# Mutating an antibody Fv against Ret finger protein-like 4A

Target, Ret finger protein-like 4A: MTLDVDTAQNHLIISDDLLSVYYTPQKQDRKKCAERFHPSPCVLGSSRFTSGRHYWEVVVGTSKEWDIGICKESINRKKAIYLSEKNGFWTVGVRGKKVYSASTDPLTLLLVNPRLHRVGIFLDMLENSVSFWDLSDGSHIYTFLKIPDTDPFRPFFSPASSYPEGDQEQVLSICPVTNPGIFGIPVNPQ

Starting Fv: VH: EVQLQQSGPELVKPGASVKMSCKASGYTFTLDQMHWVKQKPGQGLEWIGFILSKFGVKKYNEKFKGKATLTSDKSSSTAYMELSSLTSKDSAVYYCARLEYKYWRIDYWGQGTTLTVSS VL: DVLMTQTPLSLPVSLGDQASISCRSSQSLVYEDGNSLLEWYLQKPGQSPKLLIYKASNRFSGVPDRFSGSGSGTDFTLKISRVEAEDLGVYYCFQTLHLPLTFGGGTKLEIK

Predicted complex (target, then binder):
């Protein structure tokens, strides 16, 4: 799994290995295309999930402003994004006053260890669920149940778009799986 | 506390190449960009490009593609610029300058490296 | 490319005068947070440029309060309320929003 540069909003910088993303005030000179988010600071993963079970990990570091998860491939990328199940987003994130939430309607507030650095995301299309895990201690963060199977899913990433506080580096990175087989599935390269 | 120390002056013949350095101190391992700027004697400033070492990202002003090559060594916190196929038009002072990630501003400049291309 | 036009090219002054330097961009420099990504530098003879103002109106650390920046969008001004000898040199505006990054042509502040 890598980040899909063609979907990246024009203020996002993506590393040359296509694994890391952060937001800058500097506009990148990318061509307009139908797949690109605008104006919301979002990017999709390269993987396209139509069936089966999928697992990936995201390093969120010390950032206190991000959203990660999955979305429908068919979502409208050309307007301001409101993260909710109704709009086709199944995400966990932290924004505003450093409050963690799941993208339910209304938002579900989450109790998350403030030392969270790495999130595991498990999409089980056989059980119509997506779950989120704190990999620093293996604890469960949240599970969306009864997710629809009408559209393919894409990995979803939205880093901080505000200026960093303190020494924060507001980078989201797709990382090698640290605990293959944690969910009883074969590890497939993403 | 932030310092950018550039390599010393260069006197070279036309057709040669030169590689100059910019060593950063007072910070480490950031999302800061290292920018390079040209100034001909008695003239204004011209942006060459930047390198973002942490991401491996490089961007060039189109006017300097093929002329300038930007590299870095993360372990020594040093950025490099190589200028190739030198002519008298390349005679200038070359600056490195840091674009700070946190406040998105170019806040510190190196002292400049003077390049003289002479027959 | 964003064209940055500074006026005047040369500004002769007497010490203690007020000075005003204009910078115009061919495109808006407004970033999504409402700030204009416009910087001002002073380059004294034989020295590298030094940052004075960032985001159009914010003074950099250690810059005297006789320097002020104003403007937004495409039209920007640097003012010096009482010129001192240490203020002499060439002033540049610079934009960091659009690639390629571009400087103004410079304004030389010099004694009458």
């Amino acid at each position: 799994m890598t980040l899909d540069v063609d979907t990246a909003q024009n203020h996002l910088i993506i590393s040359d290995d296509l694994l890391s993303v952060y937001y800058t005030p500097q506009k990148q000179d990318r061509k307009k295309c139908a797949e690109r988010f605008h104006p919301s600071p979002c990017v999709l993963g390269s993987s396209r999930f139509t069936s089966g079970r999928h697992y990936w990990e995201v390093v969120v570091g010390t950032s206190k402003e991000w959203d990660i998860g999955i979305c429908k491939e068919s979502i409208n990328r050309k307007k301001a994004i409101y993260l909710s199940e109704k709009n086709g987003f199944w995400t966990v994130g932290v924004r505003g006053k450093k409050v963690y939430s799941a993208s339910t309607d209304p938002l579900t507030l989450l109790l998350v260890n403030p030392r969270l650095h790495r999130v595991g995301i498990f999409l089980d299309m056989l059980e119509n669920s997506v779950s989120f895990w704190d990999l620093s201690d293996g604890s469960h963060i949240y599970t969306f149940l009864k997710i629809p199977d009408t559209d393919p899913f894409r990995p979803f990433f939205s880093p901080a778009s505000s200026y960093p506080e303190g020494d924060q580096e507001q980078v989201l990175s797709i990382c090698p799986v640290t605990n293959p087989g944690i969910f009883g599935i074969p590890v497939n390269p993403q | 506390e932030v310092q950018l120390q550039q390599s010393g002056p260069e006197l070279v013949k036309p057709g040669a190449s030169v590689k100059m350095s910019c060593k950063a101190s007072g910070y480490t391992f950031t999302l800061d960009q290292m920018h390079w700027v040209k100034q001909k004697p008695g003239q204004g400033l011209e942006w060459i490009g930047f390198i973002l070492s942490k991401f491996g990202v490089k961007k060039y002003n189109e006017k300097f593609k093929g002329k300038a090559t930007l590299t870095s060594d993360k372990s020594s916190s040093t950025a490099y610029m190589e200028l190739s196929s030198l002519t008298s038009k390349d005679s200038a002072v070359y600056y490195c300058a840091r674009l700070e990630y946190k406040y998105w501003r170019i806040d510190y400049w190196g002292q400049g490296t003077t390049l003289t291309v002479s027959s | 490319d964003v064209l940055m036009t500074q006026t005047p090219l040369s500004l002769p002054v007497s010490l203690g005068d007020q000075a005003s330097i204009s910078c115009r961009s061919s495109q808006s420099l407004v970033y999504e947070d409402g700030n204009s990504l416009l910087e001002w530098y002073l380059q004294k003879p034989g020295q590298s440029p030094k940052l004075l103002i960032y985001k159009a109106s914010n003074r950099f650390s250690g810059v005297p309060d006789r320097f002020s920046g104003s403007g937004s969008g495409t039209d920007f001004t640097l003012k010096i309320s009482r010129v001192e000898a240490e203020d002499l040199g060439v002033y540049y505006c610079f934009q960091t929003l659009h690639l390629p990054l571009t400087f103004g042509g410079g304004t030389k502040l010099e004694i009458k």

The site comprised target strand residues I13, I14 and S20–Y22, with loops including S15–D16, T24–Q28 and Y163–V171. Binder residues are labelled VH or VL, and numbering is sequential along each chain. All structures and binding outcomes here were computed, not measured. Each step was compared with the reference, the best design up to that point.

## Step 1: VH F to Y at position 55, VL L to F at position 99

In this model, the pair appeared to weaken binding. VH F55 in CDR-H2 had packed against I13–S15, S20–Y22 and V171. Tyrosine gained a hydrogen bond to E169 but lost I13, I14, V21 and Y22, suggesting that its hydroxyl suited this largely hydrophobic patch poorly. VL F99 in CDR-L3 still contacted Q26.

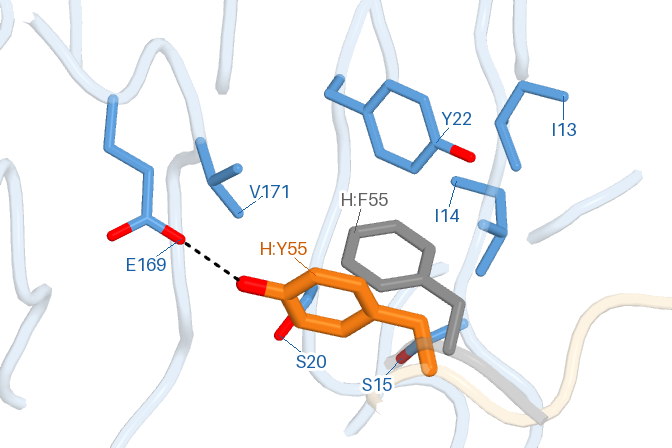
VH F to Y at position 55 near I13, Y22 and E169, with the old side chain gray, the new orange and target residues blue. In every panel, a dashed line is a polar contact in that particular model; the text follows the consensus of the predictions, so the two can differ.

## Step 2: VH L to R at position 31, VL L to R at position 99

Predicted engagement fell far below the reference, with no reliable pose. VH L31 in CDR-H1 had packed against Y22, E169 and V171, and VL L99 against Q26. Both contacts may have needed a compact, uncharged side chain.

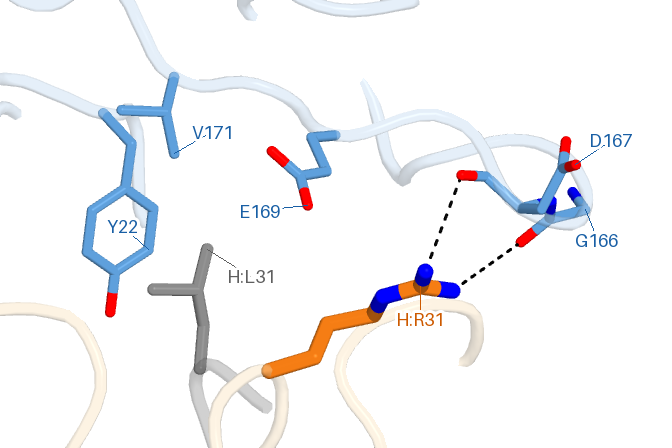
VH L to R at position 31, with Y22, E169 and V171.

## Step 3: VH F to H at position 55, VH W to I at position 104

The modelled complex seemed more loosely bound, and the pose shifted. The smaller, more polar VH H55 retained only V171. In CDR-H3, VH W104 had covered T24–Q26, whereas isoleucine met P25 and Y163. Either loss of aromatic surface could have unseated the binder.

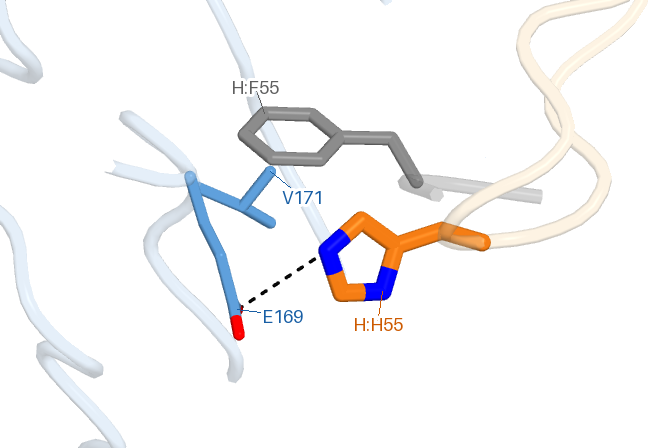
VH F to H at position 55 near E169 and V171, with the old binder overlaid on the new pose.

## Step 4: VH Y to F at position 101, VL N to D at position 35

These mutations appeared to leave the model far worse at binding, without a dependable pose. VH Y101 in CDR-H3 had packed against Y22, P164 and E169 and hydrogen-bonded to the Q170 backbone, presumably through the hydroxyl that phenylalanine lacks. VL N35 in CDR-L1 had grazed Y163, where a charge may also have been costly.

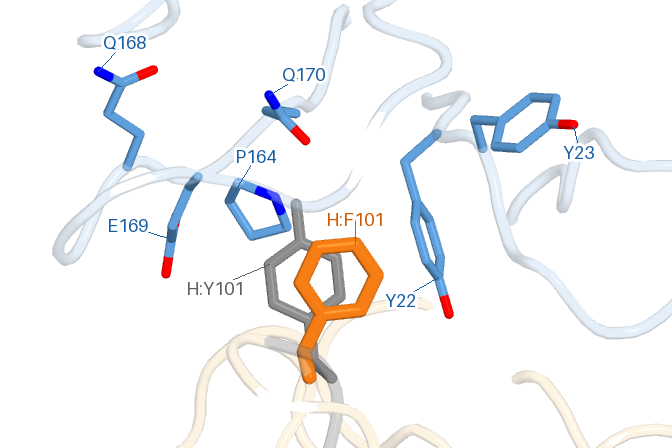
VH Y to F at position 101, with Y22, P164 and Q170.

## Step 5: VH W to N at position 104, VL L to I at position 99

Computed engagement dropped sharply, and no trustworthy pose emerged. Small, polar asparagine probably could not replace tryptophan's broad face over T24–Q26, though branching at VL 99, beside Q26, may have contributed.

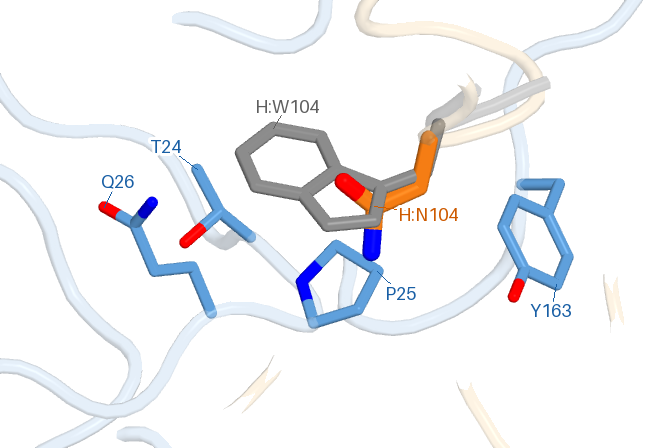
VH W to N at position 104, overlaid on the earlier pose near T24–Q26.

## Step 6: VH L to W at position 31, VH K to M at position 102

The predicted complex seemed far looser, with its pose unresolved. Tryptophan may have crowded Y22 and V171. VH K102 in CDR-H3 had packed against P164 and hydrogen-bonded to the G166 backbone, and methionine removed its charged amine.

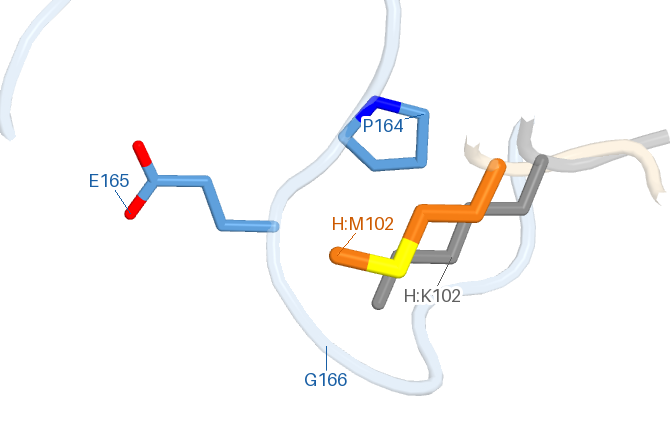
VH K to M at position 102, with P164–G166.

## Step 7: VH G to L at position 56, VL E to Q at position 32

Binding appeared worse in the model. VL Q32 in CDR-L1 preserved the hydrogen bond to Y23. VH L56 packed against D16, which glycine had only brushed, but neighbouring VH F55 lost I13, I14 and V21. Replacing the flexible glycine may have distorted CDR-H2.

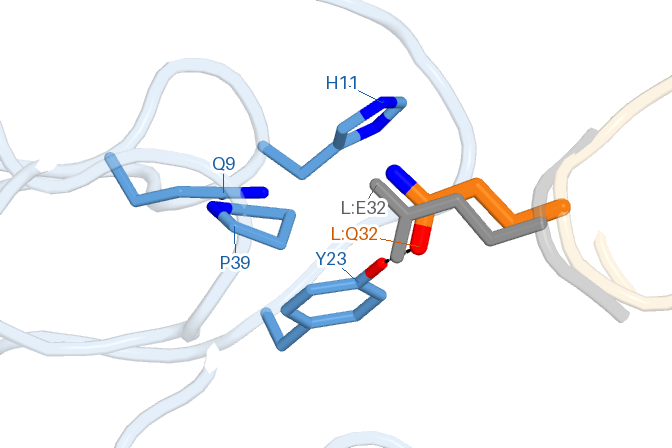
VL E to Q at position 32, with H11 and Y23.

## Step 8: VL L to G at position 37, VL L to V at position 101

Predicted engagement improved, and this design became the reference. VL L37 in CDR-L1 had packed against P25, and VL L101 in CDR-L3 had grazed Q26. Neither replacement kept steady contact. VL Y31 lost H11 and Y23, while the VL T96 backbone gained a hydrogen bond to Q26. Smaller side chains may have let CDR-L3 settle, but the contacts did not fully explain the gain.

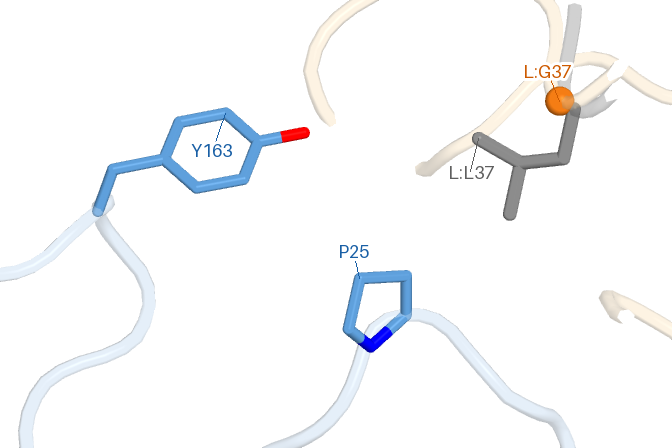
VL L to G at position 37, with P25 and Y163.

## Step 9: VH K to Y at position 102, VL Y to I at position 31

The modelled complex seemed less tightly bound. VH Y102 kept the G166 hydrogen bond but traded packing against P164 for G166 and D167. VL I31 in CDR-L1 retained P25. Elsewhere, VH F55 lost I13, I14 and V21, perhaps outweighing new hydrogen bonds to Y23 and Q26.

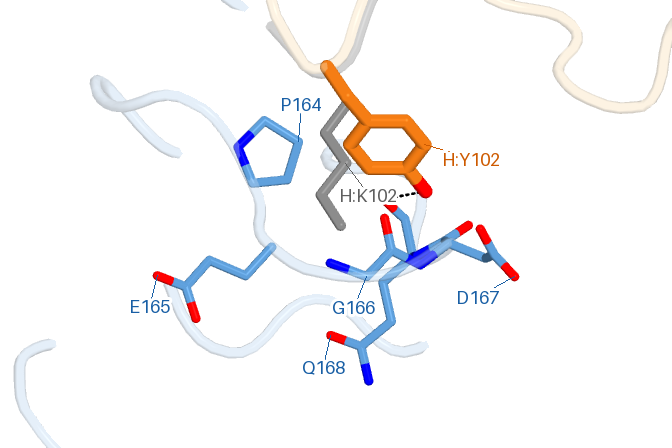
VH K to Y at position 102, with P164, G166 and D167.

## Step 10: VH F to L at position 55, VL Y to L at position 31

In the model, this pair appeared to reduce binding. VH L55 kept its backbone hydrogen bond to D16 but packed against only S15 and Y22, suggesting that hydrophobicity could not substitute for the ring's breadth. VL L31 made only marginal contact with P25.

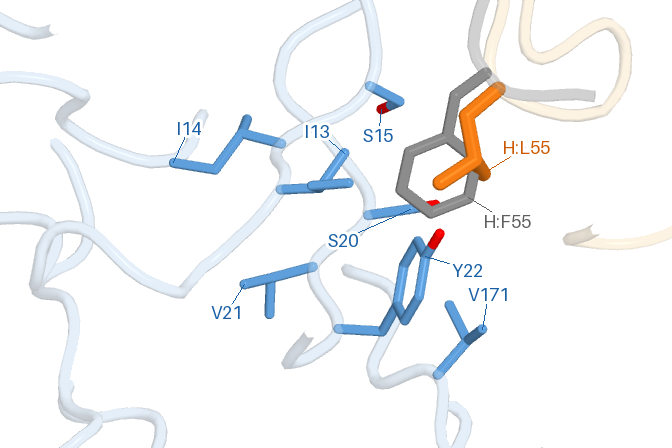
VH F to L at position 55, with I13–S15 and S20–Y22.

## Step 11: VH L to H at position 31, VH F to E at position 50

Computed engagement was greatly reduced. VH H31 lost Y22 and V171 and merely skimmed E169, consistent with a poor fit for a polar ring. VH E50 in CDR-H2 grazed Q26 as phenylalanine had, but its charge may have disturbed the loop, since VH F55 again lost I13, I14 and V21.

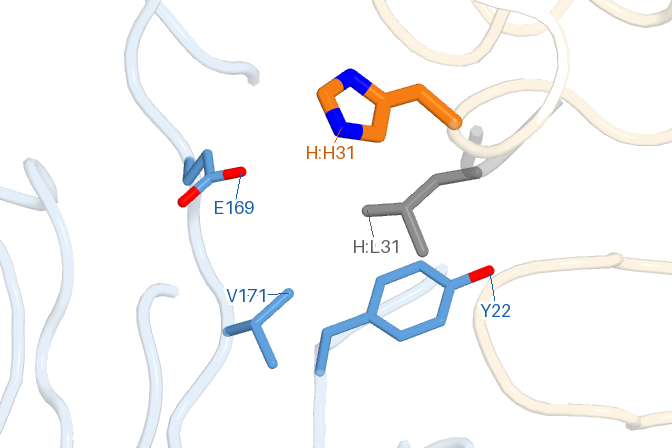
VH L to H at position 31, with Y22, E169 and V171.

## Step 12: VL Y to L at position 31, VL N to F at position 35

The predicted complex seemed more tightly bound, and both mutations joined the reference. VL F35 packed against P25 and Y163, where asparagine had hardly reached Y163. VL L31 retained P25, and VL L97 gained it. Nonpolar side chains plausibly suited these two target rings. VL L31 had also appeared in step 10, but neither step isolated its effect.

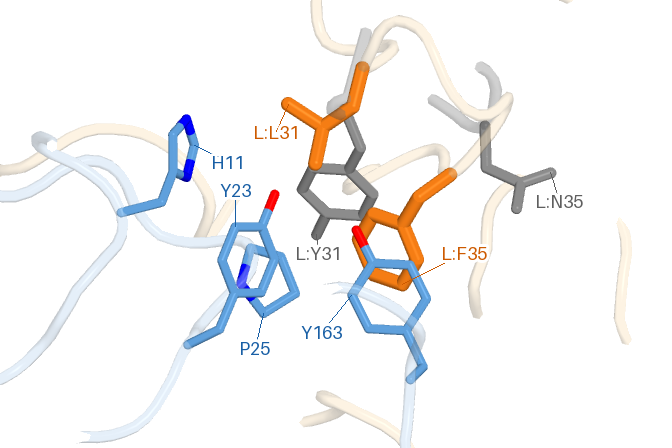
VL Y to L at position 31 and N to F at position 35, with P25 and Y163.

## Step 13: VH V to I at position 57, VL L to I at position 99

The model appeared worse at binding. VH I57 in CDR-H2 added a glancing contact with D16 to those with I13–S15, and VL I99 retained Q26. However, VH L52 lost Y22 and VH F55 lost I13 and I14, hinting that extra bulk displaced the loop.

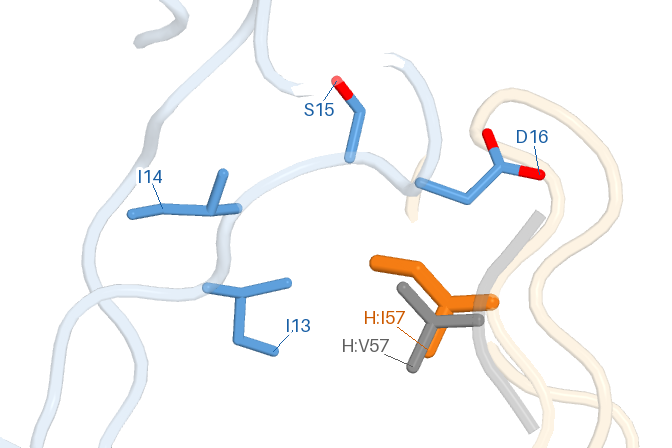
VH V to I at position 57, with I13–D16.

## Step 14: VH L to R at position 31, VL F to D at position 35

Predicted engagement fell steeply. VH R31 gave up leucine's packing and only brushed Y22, D167 and Q168, forming no salt bridge despite the nearby acids. VL D35 lost P25 and Y163, and VH Y101 lost its Q170 hydrogen bond. Charge seemed a poor substitute for packing at either position.

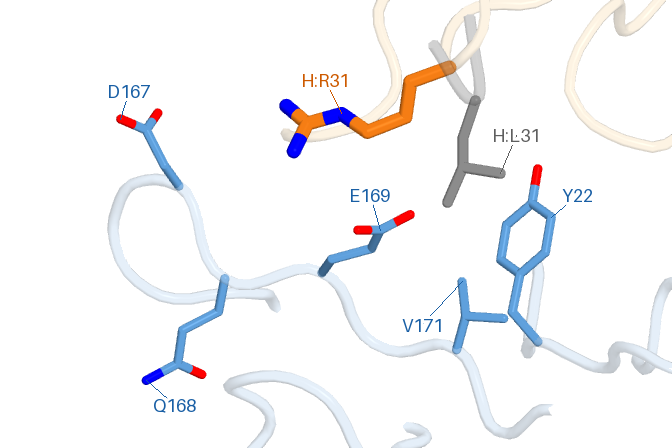
VH L to R at position 31, with Y22, D167 and Q168.

## Step 15: VH K to F at position 54, VH F to L at position 55

The modelled complex seemed much more loosely bound. VH K54 in CDR-H2 had formed a salt bridge with E169, whereas phenylalanine found no stable partner. VH L55 again packed against only S15 and Y22, and the CDR-H3 hydrogen bonds to G166 and Q170 disappeared. Losing the salt bridge probably compounded the poorer packing.

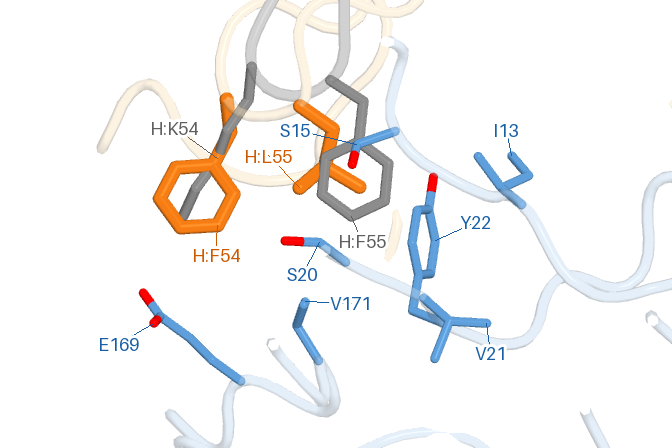
VH K to F at position 54 and F to L at position 55, with I13, Y22 and E169.

## The final design

The best design came from step 12, with far better predicted binding than the start and a confidently modelled interface. It carried four VL mutations: Y to L at position 31, N to F at position 35, L to G at position 37 and L to V at position 101.

Final Fv: VH: EVQLQQSGPELVKPGASVKMSCKASGYTFTLDQMHWVKQKPGQGLEWIGFILSKFGVKKYNEKFKGKATLTSDKSSSTAYMELSSLTSKDSAVYYCARLEYKYWRIDYWGQGTTLTVSS VL: DVLMTQTPLSLPVSLGDQASISCRSSQSLVLEDGFSGLEWYLQKPGQSPKLLIYKASNRFSGVPDRFSGSGSGTDFTLKISRVEAEDLGVYYCFQTLHLPVTFGGGTKLEIK

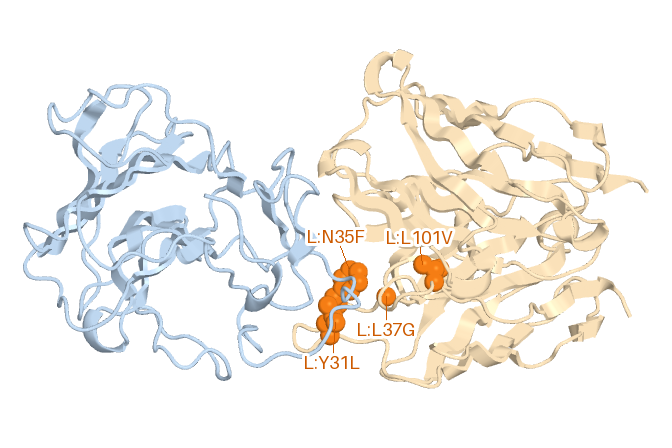
The final complex, with the target pale blue, the binder pale orange and mutated side chains as orange spheres.

## What this target wants from a binder

Because mutations came in pairs, single-position preferences remained inferences. In VH, the predictions favored phenylalanine at 55 across the I13–Y22 strands, leucine at 31 against Y22 and V171, and lysine at 54 opposite E169. They also favored VH Y101 and K102 for hydrogen bonds to the Q170 and G166 backbones, and the broad VH W104 over T24–Q26.

In VL, they favored nonpolar L31 and F35 around P25 and Y163, small residues at 37 and 101, and L99 beside Q26. They disfavored charges at packing positions, smaller or more polar replacements for VH F55 and W104, and added bulk at VH 56 or 57.